# Side-chain preferences in a minibinder against ADP-ribose pyrophosphatase

The target is ADP-ribose pyrophosphatase.

Target sequence: MINYKKPSITVDIIIFNEKNNDDIRITKNKEFVLIKRKNEPFKDHWAIPGGFVDYGELVENAALREAKEETGIDVKIKKLFGVYSDPKRDPRGHTITIVYIANGNFSKMKADSDALDAQIISFNDIEDINLAFDHKKILCDVFNGLK

Starting binder sequence: SMIELLRRAIELLEELKSEDAEERQRALDRLEEIAKGQSPEVRFIMEAIVGYVRQLEEEYAEGDEEEREEAREKREQAVERMGVYLEIYLAEAQ

A model of the two together, with the target as the first chain:
Amino acid sequence: MINYKKPSITVDIIIFNEKNNDDIRITKNKEFVLIKRKNEPFKDHWAIPGGFVDYGELVENAALREAKEETGIDVKIKKLFGVYSDPKRDPRGHTITIVYIANGNFSKMKADSDALDAQIISFNDIEDINLAFDHKKILCDVFNGLK
Amino acid sequence: SMIELLRRAIELLEELKSEDAEERQRALDRLEEIAKGQSPEVRFIMEAIVGYVRQLEEEYAEGDEEEREEAREKREQAVERMGVYLEIYLAEAQ
Repeated sequence: MINYKKPSITVDIIIFNEKNNDDIRITKNKEFVLIKRKNEPFKDHWAIPGGFVDYGELVENAALREAKEETGIDVKIKKLFGVYSDPKRDPRGHTITIVYIANGNFSKMKADSDALDAQIISFNDIEDINLAFDHKKILCDVFNGLK
Repeated sequence: SMIELLRRAIELLEELKSEDAEERQRALDRLEEIAKGQSPEVRFIMEAIVGYVRQLEEEYAEGDEEEREEAREKREQAVERMGVYLEIYLAEAQ
């Protein structure tokens, strides 16, 4: 069998505060979590919490795991928002990311703050920060899709 | 012109494949300079890849045999990807 190059799979999790009701419509004041990247590519840029799916791992479980690892928050997935697959989106290699909307308790993030570089951001602020990869496009799409 | 600088950047990619670490560093410095003169979209991608390759060079210099080979392979992939991006941007600019 010819061994073809294959894209990697990642997940990215947009975490909203769980005290909200089931109404998924949002305004520009809606808050979510971003992390500040420690390594290249895009060192010191902000990114949606996420990471690679491990071999043998369900993508939903990867989303729960990555959200916990990067933010300290135990999230509940609300929906699969979309898939972003531009071959150019990741300078490391061809990656496909699965984007989830999730709810979580923001106060858990503050309890774990000395180990993590996560912050609460609103959609009002995304034009003023440096975002990694295609995450600005993703966040704009999420806002437009849920407003 | 931005077009002439993009052509120069494509030529510099061969220097990033060099076995000579100093030649690779000079190429990275030049690519970073060229990136600053490009449109925001082109600059964004070029700087990301240059930064990634610089980190890989540090990992190569500090790593064991397995880590050095992994860093070299990642550098080769990143250089190939930059080439694809630059050719696309050059075609769009013409």

All structures and changes in binding described here are computed predictions, and none has been measured.

## Contacts with target K88, F42 and E40

Introduced into the starting design, which serves as the baseline, the mutation Y to D at position 85 is predicted to loosen binding. Binder Y85, on helix 4, rests against target K88. An aspartate might be expected to pair with that lysine, but the variant cannot be placed reliably on the target. A short carboxylate is probably a poor substitute for the ring's packing surface.

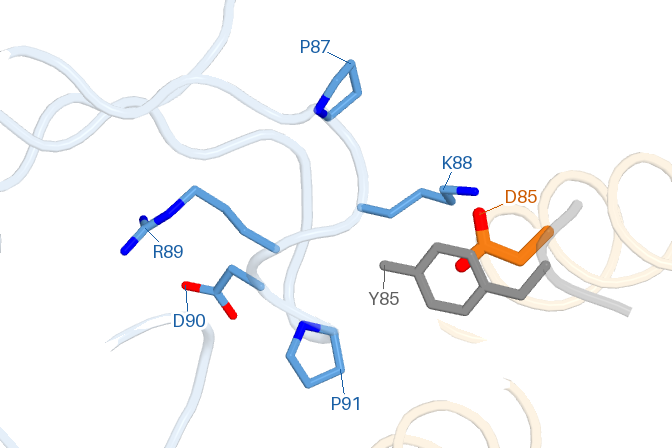
Y to D at position 85, with the old side chain in gray, the new one in orange and target residues P87 to P91 in blue. In every panel, a dashed line is a polar contact in that particular model; the text counts only contacts that most of the models share.

Changing A to Y at position 48 is classed in the predictions as strongly affinity-reducing. This helix 3 alanine fits against target F42 and P91, and with tyrosine no dependable binding mode emerges. The likely cause is that a space suited to a methyl group cannot hold an aromatic ring.

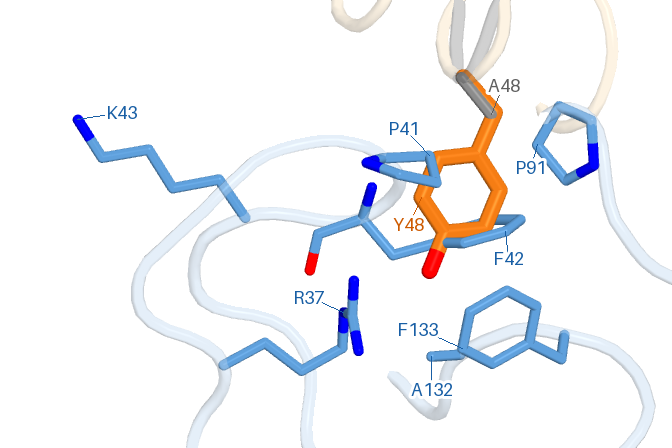
A to Y at position 48, laid onto the baseline pose near target P41, F42, P91 and F133.

With A to K at position 48, the modelled complex seems much more loosely bound. The alanine's fit against target F42 and P91 again gives way to an uncertain arrangement. Lysine is flexible, but it would bring both length and charge into a small nonpolar site.

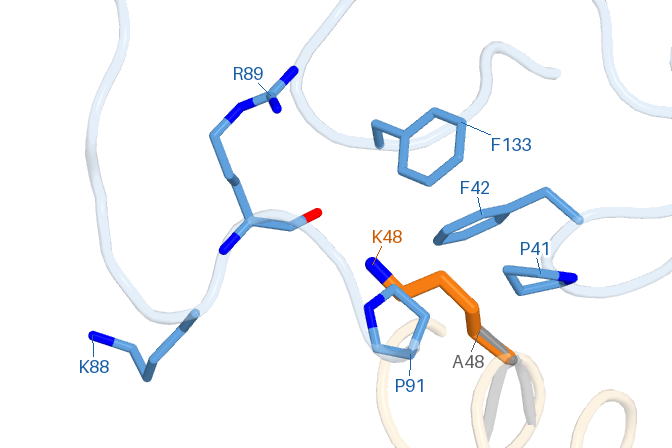
A to K at position 48, laid onto the baseline pose near target P41, F42 and P91.

The binder with Q to A at position 55 is expected to bind less avidly than the baseline. Binder Q55, on helix 3, lies against target E40 and forms a hydrogen bond to its backbone. An alanine side chain cannot make that bond, which may explain why this variant has no well-defined position on the target.

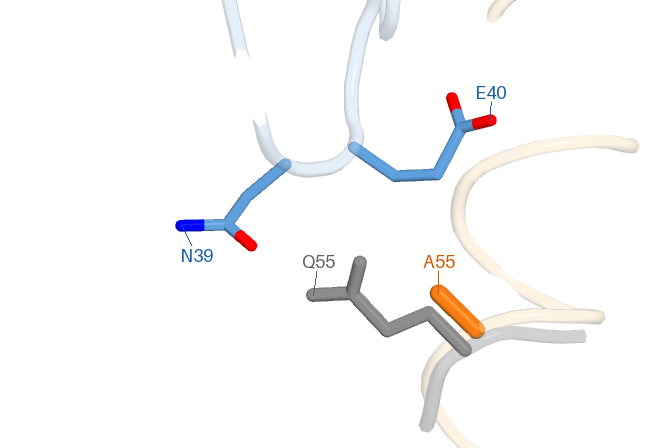
Q to A at position 55, beside target N39 and E40.

Introduced together, Q to E at position 55 and Y to V at position 85 are predicted to preserve binding. Binder E55 keeps the packing and backbone hydrogen bond with target E40. Binder V85 only grazes target K88, while binder I88 comes into contact with that lysine. The two mutations could each be neutral or could cancel, and the starting design remains the baseline.

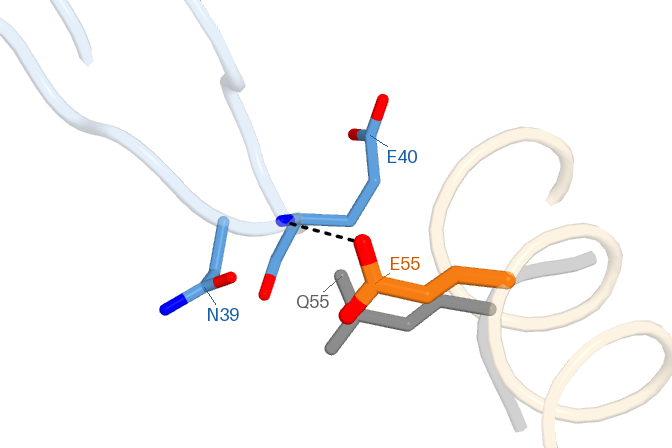
Q to E at position 55, beside target N39 and E40.

The mutation F to V at position 44 is computed to be affinity-reducing. Binder F44, on helix 3, makes an aromatic contact with target F42, whereas the valine variant yields no trustworthy complex. Valine is hydrophobic too, but probably lacks the reach and surface to cover the target's ring.

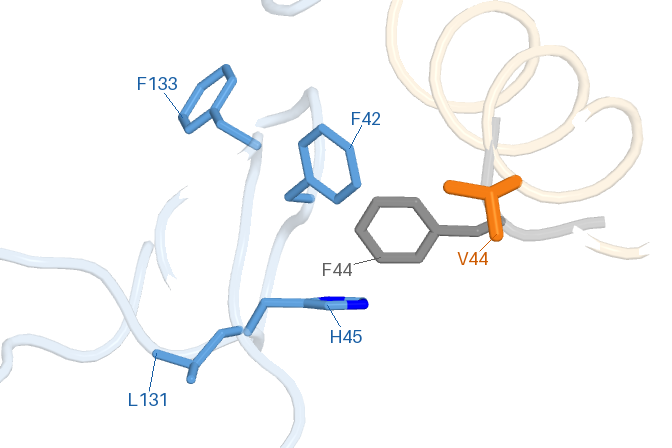
F to V at position 44, with target F42, H45, L131 and F133.

With G to K at position 51, the predicted complex seems more loosely bound. The helix 3 glycine only brushes target E40. Although lysine could in principle pair with that acid, the variant's placement is too uncertain to show such a pair, and the contacts leave the loss unexplained.

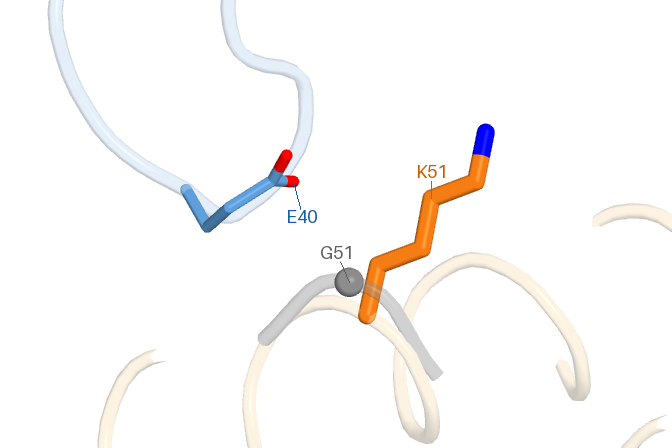
G to K at position 51, near target E40.

## The target loop from P87 to H94 and its surroundings

The binder with Y to V at position 85 alone is expected to bind more avidly than the baseline. Valine maintains the contact with target K88, and binder I88 now joins it, so the smaller side chain may let helix 4 settle closer to the loop. This variant becomes the baseline. It also suggests that E55 offset a gain in the earlier pair, perhaps through repulsion from target E40.

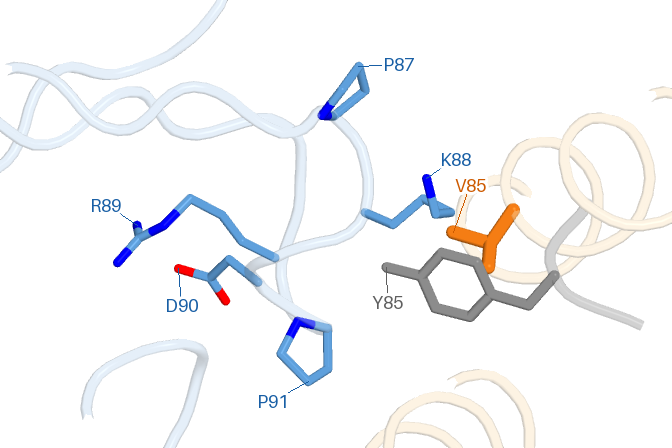
Y to V at position 85, with target residues P87 to P91.

Built into this baseline, R to H at position 81 and I to S at position 88 are predicted to tighten binding greatly. Binder R81, on helix 4, forms hydrogen bonds to the backbone of target P87 and D90 and lies against G93. Histidine keeps those bonds, also bonds to the backbone of G93, and nestles against target P91, G93 and H94. Binder S88 gives up the contact with target K88, while binder I45 gains one with target P91. The compact ring appears to suit the loop, although this pair alone cannot assign the credit. Both mutations are carried forward.

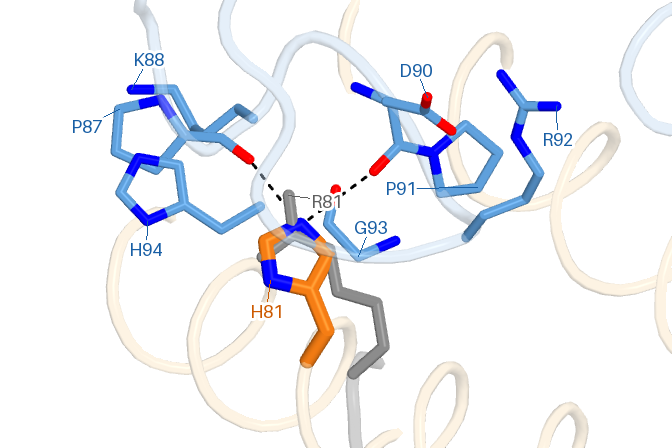
R to H at position 81, with target P87, D90, P91, G93 and H94.

The prediction for I to F at position 49 is affinity-enhancing, and the mutation joins the baseline. The helix 3 isoleucine presses against target P91, whereas phenylalanine hardly reaches it. The target contacts therefore do not account for the gain.

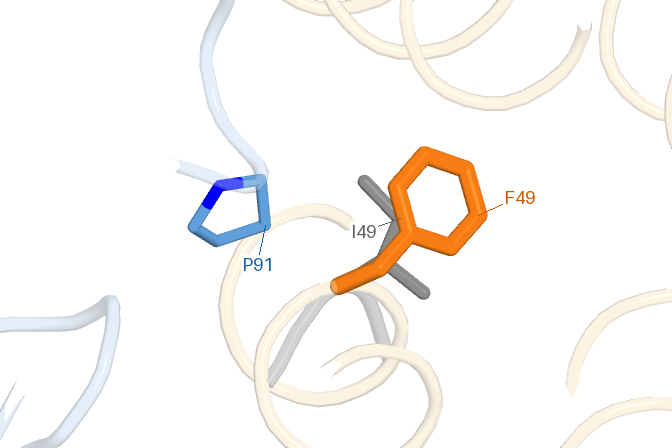
I to F at position 49, near target P91.

With Y to R at position 52, the modelled complex seems more loosely bound. Either side chain at this helix 3 position lies against target E40, P41 and R92, so the difference is presumably chemical. Arginine removes an aromatic face from the proline and puts a positive charge near target R92, which may outweigh any attraction to E40.

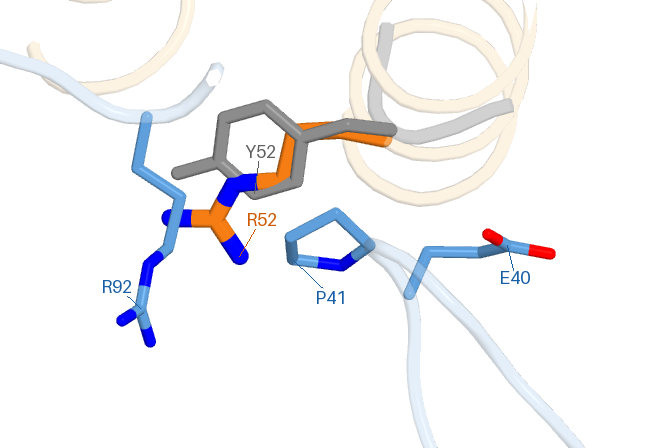
Y to R at position 52, with target E40, P41 and R92.

The binder with A to T at position 48 is expected to bind far less avidly than the baseline. Threonine still meets target F42 and P91, but binder I45 loses its contact with P91. Even this modest increase in size may wedge helix 3 away from the target, in keeping with the tyrosine and lysine variants.

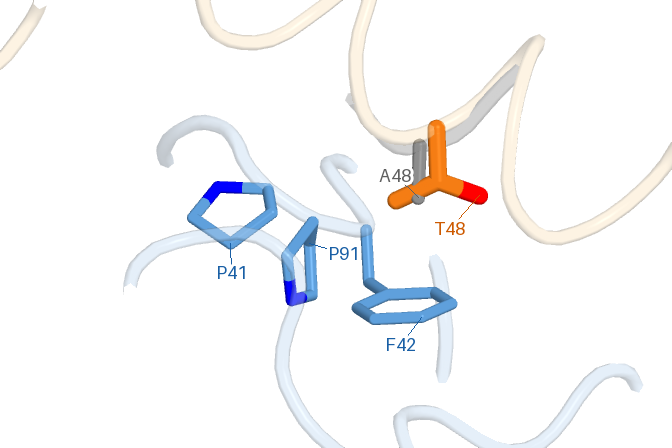
A to T at position 48, with target P41, F42 and P91.

Reverting H to R at position 81 is predicted to loosen binding greatly. Arginine retains the hydrogen bond to the backbone of target P87 and still touches G93 and H94, but the backbone bonds to D90 and G93 disappear, as does the packing against P87. Because binder S88 stays in place, this variant isolates the histidine as a major contributor. Its rigid ring probably matches the loop's backbone better than a long, flexible side chain does.

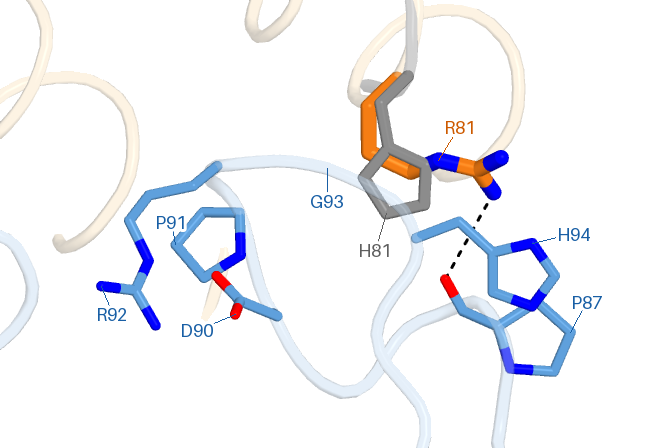
H to R at position 81, with target P87, D90, G93 and H94.

## The face of helix 3 and the flanks of helix 4

The mutation Y to W at position 52 is computed to be affinity-neutral. Tryptophan covers target E40, P41 and R92 just as tyrosine does. Set beside the arginine variant, this suggests a preference for an aromatic ring, with some freedom in its size. The baseline keeps Y52.

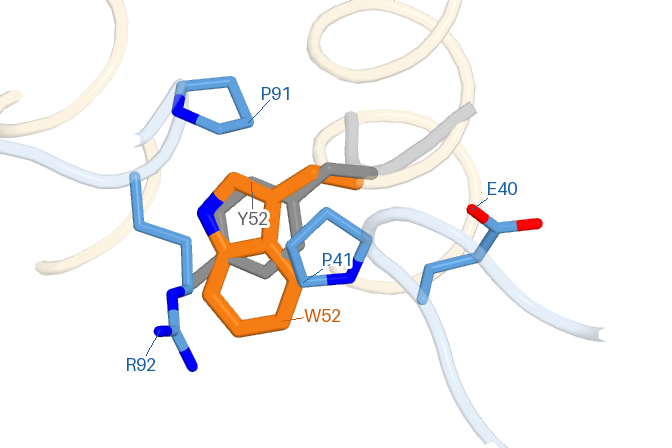
Y to W at position 52, with target E40, P41, P91 and R92.

With I to L at position 45, the predicted complex seems about as tightly bound. Leucine keeps this helix 3 position against target P91 and also reaches K88, but binder A48 loses its contact with P91. The gain and loss may balance, and I45 is retained.

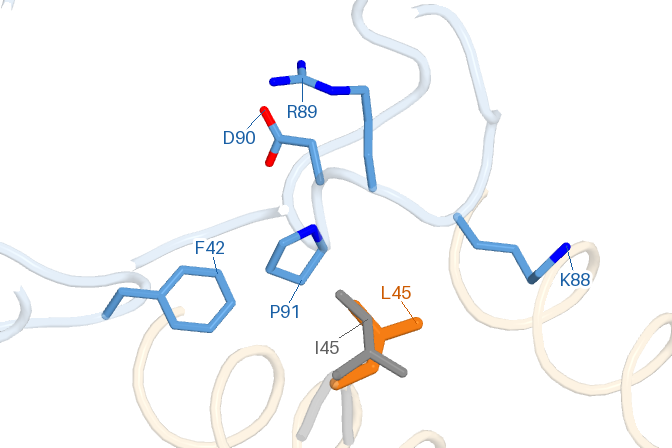
I to L at position 45, with target F42, K88 and P91.

The binder with E to A at position 80 is expected to bind about as avidly as the baseline. Binder E80, on helix 4, touches target K5 and forms a salt bridge with it, whereas alanine makes no lasting contact. The ion pair apparently contributes little, as is common when water competes for both charges. The baseline is unchanged.

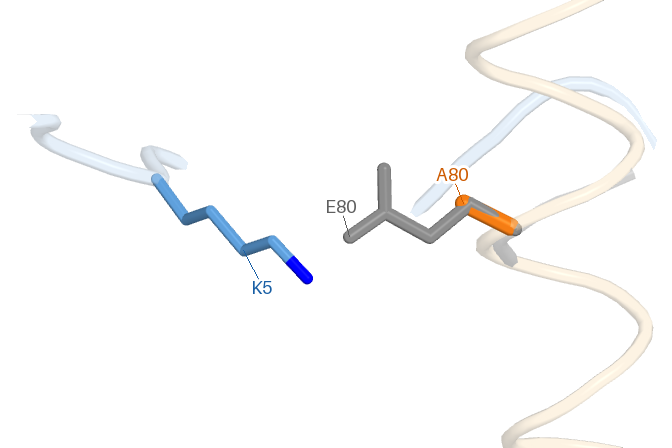
E to A at position 80, near target K5.

Engineered into the baseline together, Q to Y at position 55 and V to E at position 85 are predicted to loosen binding greatly. Binder Y55 lies against target E40 as glutamine does, and binder E85 touches target P87 as well as K88, so no lost contact explains the result. Shielding a carboxylate from water may be costly, which would also fit the D85 variant, but the effect of Y55 cannot be separated out.

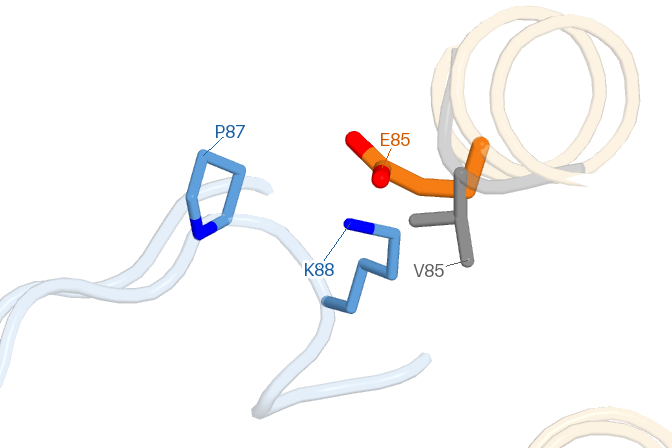
V to E at position 85, with target P87 and K88.

The pairing of A to I at position 48 with Y to W at position 52 is predicted to be strongly affinity-reducing. Binder I48 reaches target P41 in addition to F42 and P91, while W52 keeps the contacts with target E40, P41 and R92. Since W52 alone is neutral, isoleucine is the likely cause, and its added contact probably reflects crowding. Neither mutation is kept.

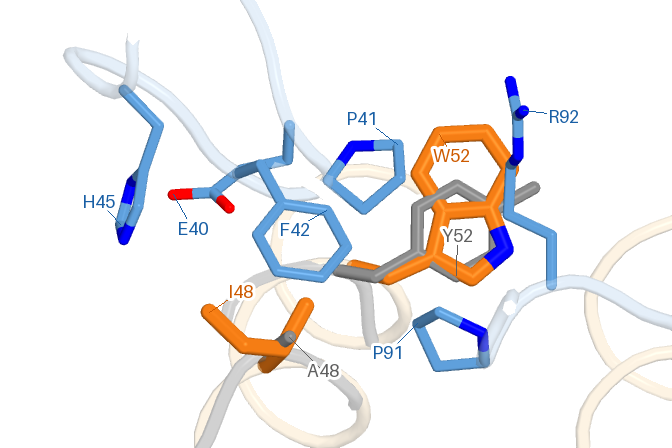
A to I at position 48 and Y to W at position 52, with target E40, P41, F42, P91 and R92.

## The interface as a whole

The best design in the series carries Y to V at position 85, R to H at position 81, I to S at position 88 and I to F at position 49. It is predicted to bind far better than the starting design, and its interface is modelled with confidence.

Final binder sequence: SMIELLRRAIELLEELKSEDAEERQRALDRLEEIAKGQSPEVRFIMEAFVGYVRQLEEEYAEGDEEEREEAREKREQAVEHMGVVLESYLAEAQ

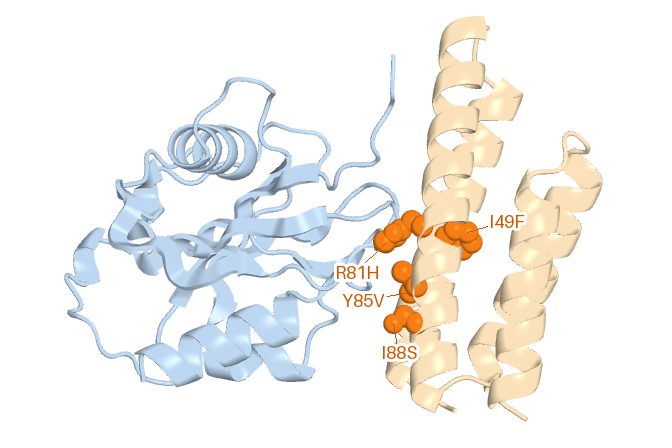
The whole final complex, with the target in pale blue, the binder in pale orange and the side chains that differ from the start as orange spheres.

The predictions favor a binder whose helices 3 and 4 fit closely against the target loops spanning E40 to F42 and P87 to H94. On helix 4, they favor histidine at position 81, bonded to the backbone of target P87, D90 and G93, and a compact nonpolar valine at position 85 against target K88. Binder A78, M82, Y89 and E92 also contact this loop, though their contributions are untested.

On helix 3, the predictions favor a small alanine at position 48 against target F42 and P91, flanked by phenylalanine at position 44 against target F42 and F133 and by tyrosine or tryptophan at position 52 over target E40, P41 and R92. Glutamine is the best-supported choice at position 55, and phenylalanine is preferred at position 49 despite scant target contact. Position 45 accepts isoleucine or leucine, and the salt bridge from position 80 appears dispensable.

The changes most strongly disfavored are a larger side chain at position 48 and arginine at position 81. The predictions also argue against removing the rings at positions 44 and 52, placing lysine at position 51, or putting an acid at position 85. Against this target, they favor close shape fit and hydrogen bonds to the loop backbone over charges added opposite the target's charged side chains.